# Substitutions in a nanobody against an IclR-type HTH protein

The target is a protein containing an IclR-type helix-turn-helix (HTH) domain. The nanobody's site on it spans strands, loops and some helix, and mixes aromatic with charged side chains.

Target sequence: MRKDKVQNLVKIVKCLKQSEEGWLWIREIARRTKLHHKTVSRLINTHLSMFVDIQKFEPFNVQMVRIKPGTDINGIFRFLSVMEKIGSEKK

Starting nanobody: QLQLVESGGGLVQAGGSLRLSCTASGSVDLMGWFRQGPGKEREFVAVINWGTGSTYYVDSVKGRFTISRDNAKNTLYLQMNSLKSEDTAVYYCAASTLATGPRSYWGKGTRVTVSS

Predicted starting complex, target first:
């Protein structure tokens, strides 16, 4: 995984951690991380889905995200560190 | 089974102010306001993330309306300033919960009439 993608994933995880145990909508995460909301949605769904709950809230038609209760947050950061090392190595 | 009870609607002159309230009978994750003007479809007005206090507004009300919450009273507010005739509508409180999946709840509405 490229270093710039890992840096963006770390920003998202820190944002979710700082929100305590509450739900954040995608645009709220985008604002706090200074990322485009489509990028936030893609990175969460493609790389963080195993660590987060994602739910659509009606009638407001928004997707909300939280770190799954009981998740080892440092475990997420270690996972991302490993993925960065793999991506930085040649074939 | 979550109940939402609105209040605060009424008749007001253009340029005036009103504050709407909505009390929820139980826990919520999102609360907000929709409105339906004469001959129009129901439209989104504002929403607050109950846990974080983060807010979002439709563009036509930004700077004039303020959504807020009182956690102790489990009550949502909409402060409406600089009212215009186009703000005339029935205002509906709405809420979402996540206890058993996405569920939406609606109040019965409170009428706001802005006279010129």
């Amino acid at each position: 995984m490229r270093k710039d993608k890992v840096q963006n994933l770390v920003k998202i995880v820190k944002c979710l951690k700082q929100s305590e145990e509450g739900w954040l909508w995608i645009r709220e995460i985008a604002r706090r991380t200074k990322l485009h909301h489509k990028t936030v949605s893609r990175l969460i769904n493609t790389h963080l889905s195993m660590f987060v709950d994602i739910q659509k809230f009606e009638p407001f038609n928004v997707q909300m995200v939280r770190i799954k209760p009981g998740t080892d947050i440092n475990g997420i950061f270690r996972f991302l560190s490993v993925m960065e090392k793999i991506g930085s190595e040649k074939k | 089974q979550l109940q939402l009870v609105e209040s605060g609607g009424g008749l007001v002159q253009a340029g005036g102010s009103l504050r709407l309230s909505c009390t929820a009978s139980g826990s919520v994750d999102l609360m907000g306001w929709f409105r339906q003007g004469p001959g129009k479809e129901r439209e989104f007005v504002a929403v607050i993330n109950w846990g974080t206090g983060s807010t979002y507004y439709v563009d036509s009300v930004k700077g004039r309306f303020t959504i807020s919450r009182d956690n102790a009273k489990n009550t949502l507010y909409l402060q409406m300033n600089s009212l215009k005739s186009e703000d005339t509508a029935v205002y509906y409180c709405a809420a979402s919960t996540l206890a058993t999946g996405p569920r939406s709840y609606w109040g019965k509405g409170t009428r706001v009439t802005v006279s010129s």

Every structure here is computed, and every verdict on binding is a prediction drawn from a modelled interface, not a measurement. Residues are numbered sequentially along each chain, not by an antibody scheme.

The site includes target Trp23, Trp25, Glu28, Met64 and the stretch from Gln55 to Phe60. Substitutions are always in the binder, and each mutant is made from the incumbent, the best design so far.

## Leu30 to Val and Ile48 to Phe

Leu30 rests against target Trp25, Phe57, Phe60 and Met64, while Ile48 only grazes Trp25. With Val and Phe in their places, how well does the nanobody bind?

Probably less well than before, so the starting design stays. The mutant has no reliable modelled pose, but valine may be too short to reach across that hydrophobic cluster.

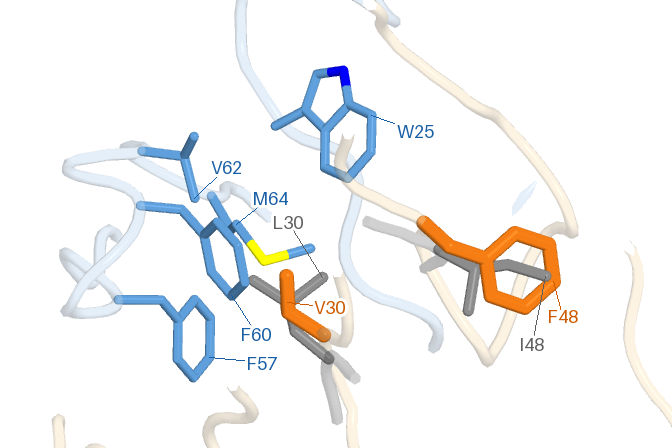
Leu30 to Val and Ile48 to Phe, with old side chains gray, new ones orange, and target residues including Trp25, Phe57 and Phe60 blue. Each close-up shows one of several predicted models, with close polar atoms joined by dashes; the text follows the consensus of the predictions, so the two can differ.

## Ser54 to Arg and Ser104 to Leu

Ser54 hydrogen-bonds to target Glu28, and Ser104 lies against target Glu58 and Pro59. Do Arg54 and Leu104 improve complementarity?

No, predicted binding worsens greatly. No dependable pose emerges to explain why, though either larger side chain might crowd a spot where serine fits.

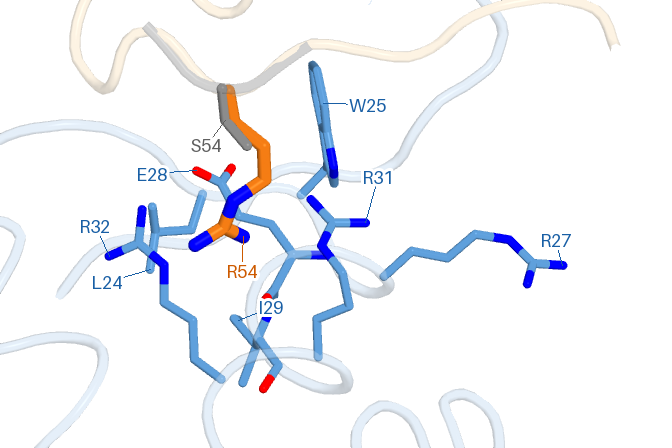
Ser54 to Arg, laid onto the earlier design's pose, near target Glu28, Arg31 and Arg32.

## Asn49 to Trp and Ser96 to Thr

Asn49 hydrogen-bonds to the target's Trp23 backbone and Glu28, and touches Trp25. Ser96 contacts target Phe57 and Phe60 and bonds to the Glu58 backbone. Do Trp49 and Thr96 give better affinity than the incumbent has?

Yes, predicted affinity is better, and both carry forward. Trp49 trades hydrogen bonds for packing against target Leu24, Trp25, Glu28 and Met64, while Thr96 keeps only the backbone bond. Binder Pro102 meets target Phe57 as binder Asp29 and Leu30 leave it. The broad indole surface may help, but neither substitution is tested alone.

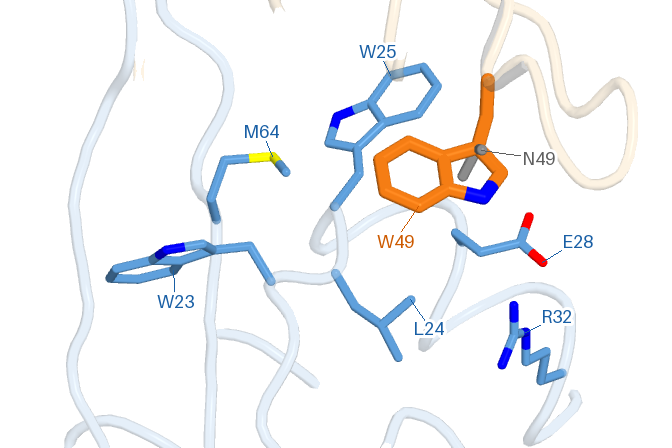
Asn49 to Trp, with the old binder laid onto the new pose, near target Leu24, Trp25, Glu28 and Met64.

## Trp49 to Asn and Thr97 to Ser

Trp49 covers target Leu24, Trp25, Glu28 and Met64, whereas Thr97 has no steady partner. What is the effect of Asn49 and Ser97 on binding?

Strongly negative, by prediction, with no trustworthy pose. Asparagine gives up the indole's surface and serine may loosen the binder's loop, but the two effects cannot be separated.

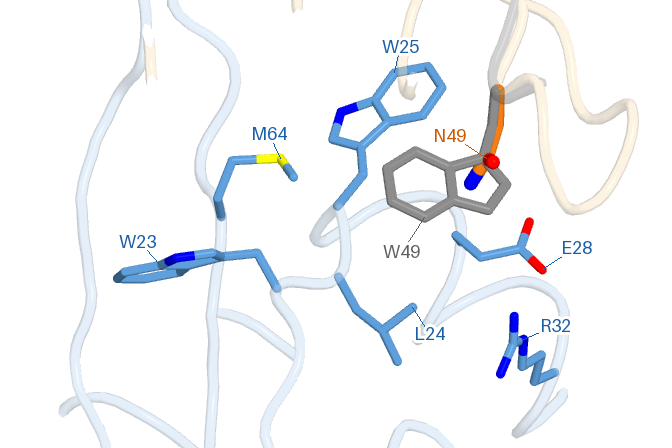
Trp49 to Asn, laid onto the earlier design's pose, beside target Trp23, Trp25 and Glu28.

## Thr96 to Ser and Leu98 to Phe

Thr96 bonds to the target's Glu58 backbone, and Leu98 leans on target Trp23 and Phe57. With Ser96 and Phe98, how well does the nanobody bind?

Probably about as well as before, so the incumbent stays. Ser96 touches target Phe60 but loses the hydrogen bond, while Phe98 keeps leucine's partners and adds target Met64. A loss and a gain may cancel.

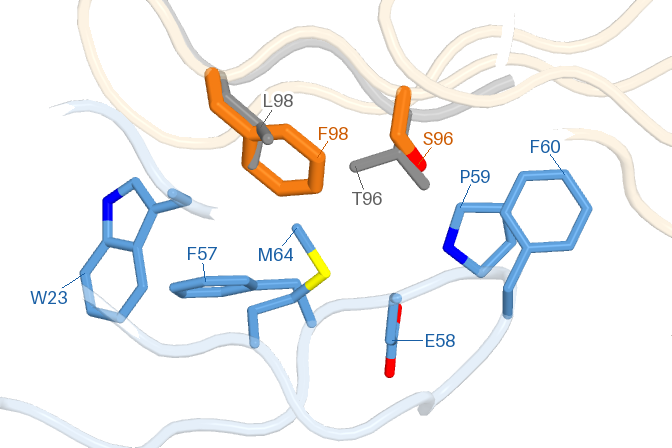
Leu98 to Phe and Thr96 to Ser, with target Trp23, Phe57, Glu58 and Phe60.

## Trp49 to Asp, Thr97 to Ser and Leu98 to Met

Trp49 spans the patch around target Trp25 and Glu28, Thr97 makes no lasting contact, and Leu98 meets target Trp23 and Phe57. Do Asp49, Ser97 and Met98 improve the fit?

No, modelled binding worsens. Met98 adds target Met64, but Asp49 only brushes target Trp25, and binder Thr52 loses its hydrogen bond to target Glu28. Lost packing and repulsion between the two carboxylates are plausible causes.

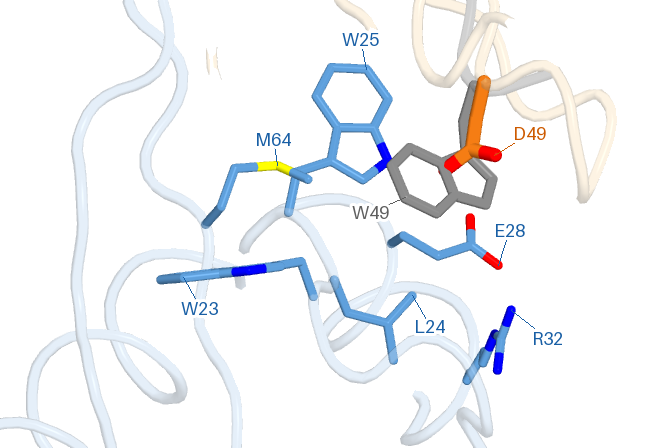
Trp49 to Asp, with target Leu24, Trp25, Glu28 and Met64.

## Thr96 to Asn, Leu98 to Val and Pro102 to Phe

Thr96 holds the target's Glu58 backbone, Leu98 touches target Trp23 and Phe57, and Pro102 also meets Phe57. Do Asn96, Val98 and Phe102 raise affinity?

No, expected affinity is far poorer, and the mutant cannot be placed with confidence. All three lie in the binder's third hypervariable loop, whose shape may change, especially without a rigid proline.

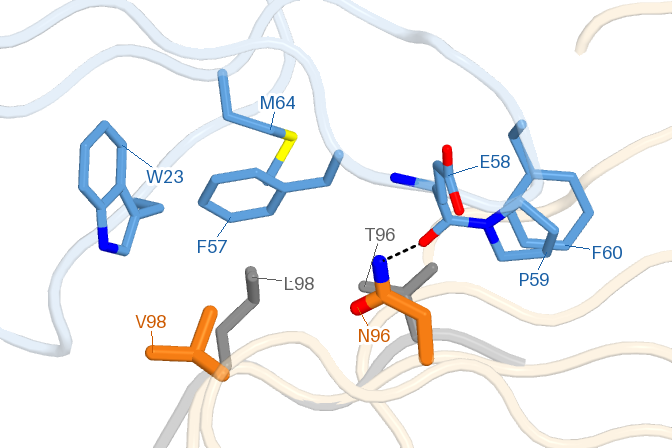
Thr96 to Asn and Leu98 to Val, near target Trp23, Phe57 and Glu58.

## Thr96 to Ser and Thr97 to Ser

Of these threonines, only Thr96 steadily engages the target, at the Glu58 backbone. What does making both serine do to binding?

The predicted effect is strongly negative, and the pose is uncertain. Ser96 is tolerated alongside Phe98, whereas every mutant with Ser97 falls behind. This suggests, without isolating it, that a branched side chain at 97 supports the loop.

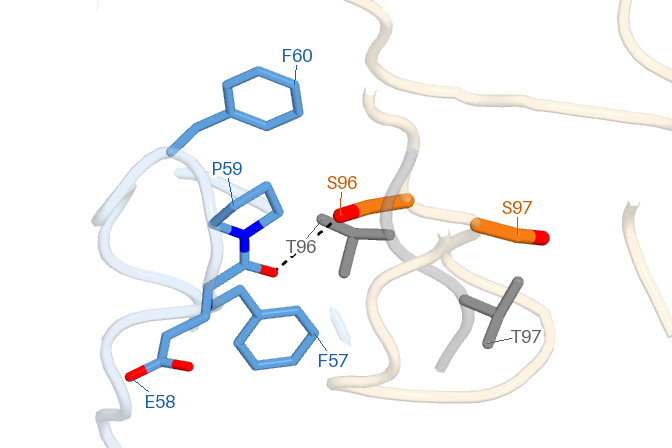
Thr96 to Ser and Thr97 to Ser, beside target Phe57 through Phe60.

## Gly32 to Asp, Val47 to Phe and Leu98 to Tyr

Gly32 skims target Phe60, Val47 sits against target Trp25 and Phe60, and Leu98 against target Trp23 and Phe57. With Asp32, Phe47 and Tyr98, how well does the nanobody bind?

Probably far less well. There is no reliable pose to inspect, but added charge at 32 or bulk at 47 could deny target Phe60 its nonpolar seat.

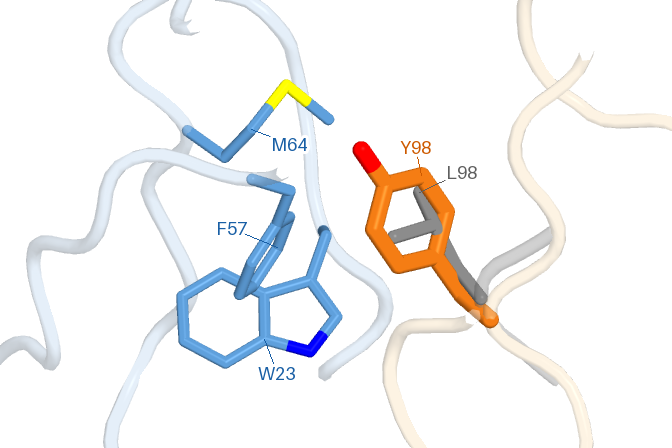
Leu98 to Tyr, laid onto the earlier design's pose, with target Trp23, Phe57 and Met64.

## Asp29 to Val, Trp49 to Asn and Leu98 to Phe

Asp29 has no steady contact, Trp49 lies on target Leu24, Trp25, Glu28 and Met64, and Leu98 on target Trp23 and Phe57. Do Val29, Asn49 and Phe98 improve complementarity?

Yes, predicted binding improves greatly, and this mutant becomes the incumbent. Val29 nestles against target Trp23, Phe57 and Met64. Asn49 regains its bonds to the target's Trp23 backbone and Glu28, and Phe98 adds target Gln55.

Since Asn49 and Phe98 each appear in earlier mutants that gain nothing, swapping a charge for a nonpolar group at 29 is an appealing explanation. The credit still belongs to the combination.

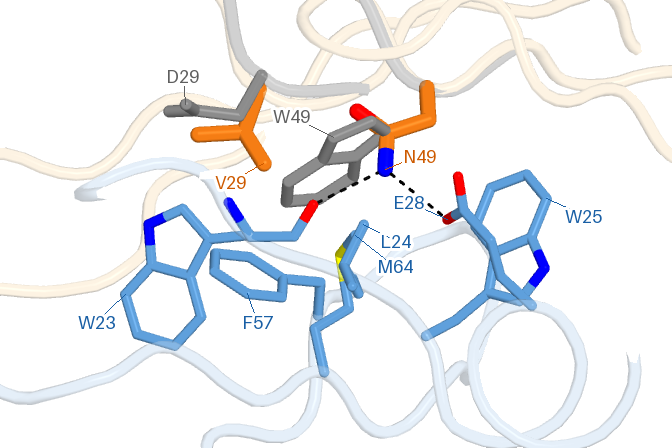
Trp49 to Asn and Asp29 to Val, with the old binder laid onto the new pose, near target Trp23, Glu28 and Phe57.

## Thr97 to Val and Phe98 to Tyr

Thr97 now grazes target Phe57, and Phe98 contacts target Trp23, Gln55 and Phe57. Do Val97 and Tyr98 give better affinity than the incumbent has?

Yes, computed affinity is better, and both are kept. Tyr98 retains target Trp23 and Phe57, while Val97 has no steady partner. Binder Leu30 regains target Phe57, and binder Val29 loses target Met64. These contacts do not clearly explain the gain, though valine preserves threonine's branched shape.

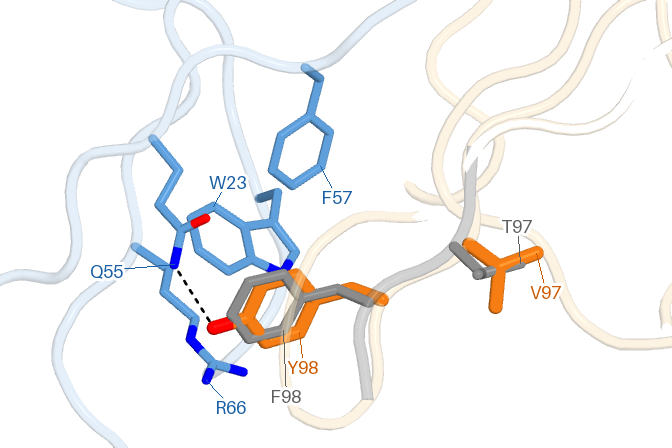
Phe98 to Tyr and Thr97 to Val, with target Trp23, Gln55 and Phe57.

## Ile48 to Gln, Asn49 to Gln and Tyr98 to Arg

Ile48 brushes target Trp25, Asn49 bridges the target's Trp23 backbone and Glu28, and Tyr98 rests on target Trp23 and Phe57. What is the effect of Gln48, Gln49 and Arg98?

Strongly negative in the prediction. Gln49 keeps the backbone bond and reaches target Met64, but both it and binder Thr52 lose target Glu28. Gln48 and Arg98 find no steady partners. Glutamine may be too long for the polar network, and arginine a poor replacement for the ring.

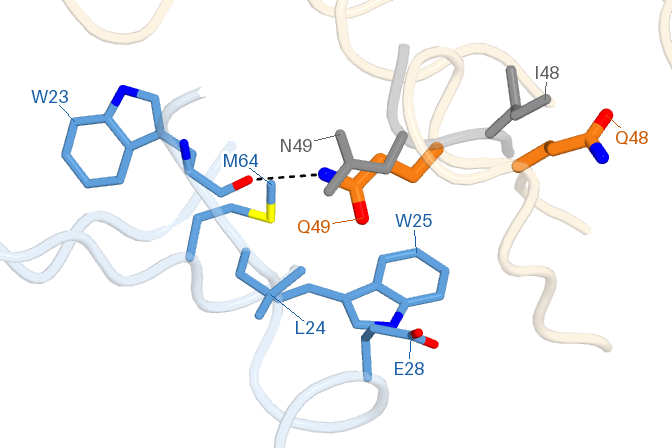
Asn49 to Gln and Ile48 to Gln, near target Trp23, Trp25 and Glu28.

## Met31 to Gly, Ser54 to Leu and Ser104 to Lys

Met31 lightly touches target Phe60, Ser54 lies against target Trp25 and Glu28, and Ser104 skims target Glu58 and Pro59. With Gly31, Leu54 and Lys104, how well does the nanobody bind?

Probably much less well, although Lys104 forms a salt bridge with target Glu58 and Leu54 keeps serine's partners. Binder Thr52 loses its packing against target Glu28, which hardly explains so large a drop. Glycine might weaken the binder's own fold.

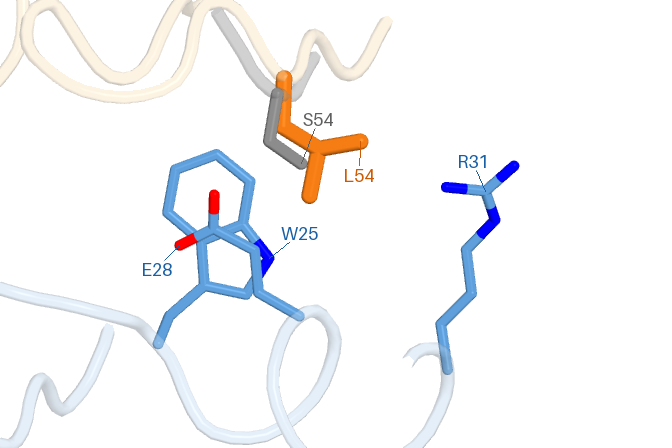
Ser54 to Leu, with target Trp25, Glu28 and Arg31.

## Leu30 to Met and Met31 to Tyr

Leu30 sits among target Trp25, Phe57, Phe60 and Met64, while Met31 just reaches Phe60. Do Met30 and Tyr31 improve the fit?

No, modelled binding worsens sharply. The partners are unchanged, so the contacts offer no explanation. Methionine's flexibility or strain from the bulky tyrosine could be responsible.

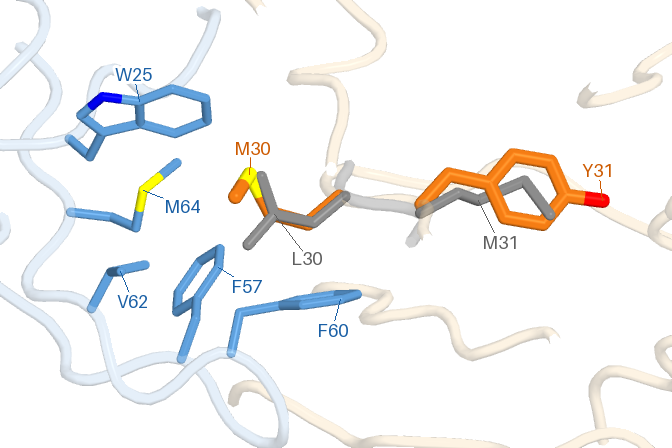
Leu30 to Met and Met31 to Tyr, among target Trp25, Phe57, Phe60 and Met64.

## Pro102 to Leu and Ser104 to Arg

Pro102 presses on target Phe57, and Ser104 lies at the fringe of target Glu58 and Pro59. Do Leu102 and Arg104 raise affinity?

No, predicted affinity is far poorer. Arg104 contacts both fringe residues and forms a salt bridge with Glu58, but Leu102 loses Phe57. A probably exposed ion pair may not repay the loss of proline's packing and rigidity.

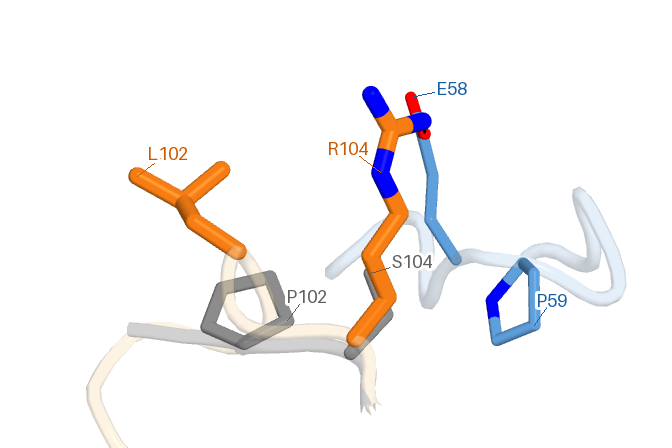
Pro102 to Leu and Ser104 to Arg, with the old binder laid onto the new pose, beside target Glu58 and Pro59.

## Leu30 to Phe, Gly32 to Arg and Ser54 to Ile

Leu30 occupies the target's hydrophobic cluster, Gly32 grazes target Phe60, and Ser54 meets target Trp25 and Glu28. What effect do Phe30, Arg32 and Ile54 have on binding?

A strongly negative one is predicted, with no credible pose. All three add bulk, so crowding is a likely cause.

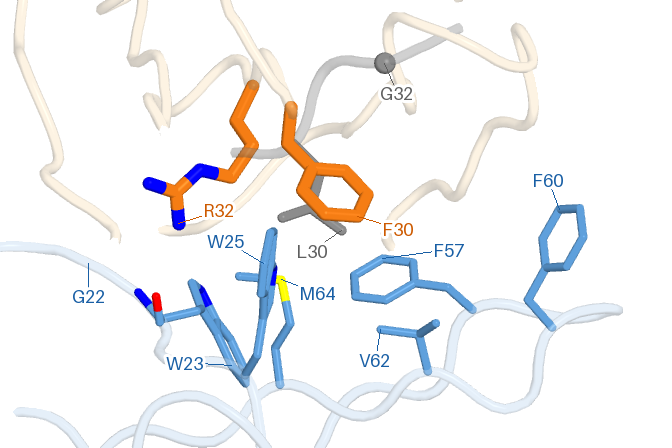
Leu30 to Phe and Gly32 to Arg, near target Trp25, Phe57 and Phe60.

## The design with Val29, Thr96, Val97 and Tyr98

The best design overall differs from the start by Asp29 to Val, Ser96 to Thr, Thr97 to Val and Leu98 to Tyr. It is predicted to bind far better, with a confidently modelled interface.

Final sequence: QLQLVESGGGLVQAGGSLRLSCTASGSVVLMGWFRQGPGKEREFVAVINWGTGSTYYVDSVKGRFTISRDNAKNTLYLQMNSLKSEDTAVYYCAATVYATGPRSYWGKGTRVTVSS

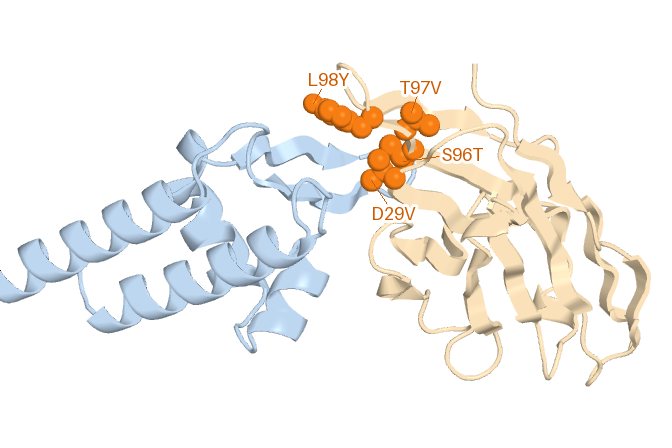
The whole final complex, with the target pale blue, the binder pale orange, and side chains that differ from the start as orange spheres.

## What does this target want from a binder?

The predictions favor nonpolar cover for the target's aromatic rings. Binder Val29 and an aromatic residue at 98 meet target Trp23 and Phe57, binder Leu30 sits in the central cluster, and binder Pro102 flanks Phe57. Binder Phe34, Phe44, Val47, Ala94 and Trp106 cradle target Pro59 and Phe60.

They also favor short polar side chains around target Glu28, supplied by binder Asn49, Thr52 and Ser54. Binder Thr96 bonds to the target's Glu58 backbone, and a branched neighbor at 97 may steady that loop.

Although substitutions are only judged in groups, the predictions disfavor mutants with charge at binder positions 32, 49 or 98, added bulk at 32, 47 or 54, serine at 97, or a replacement for Leu30, Met31 or Pro102. A salt bridge to target Glu58 rescues neither mutant that forms one.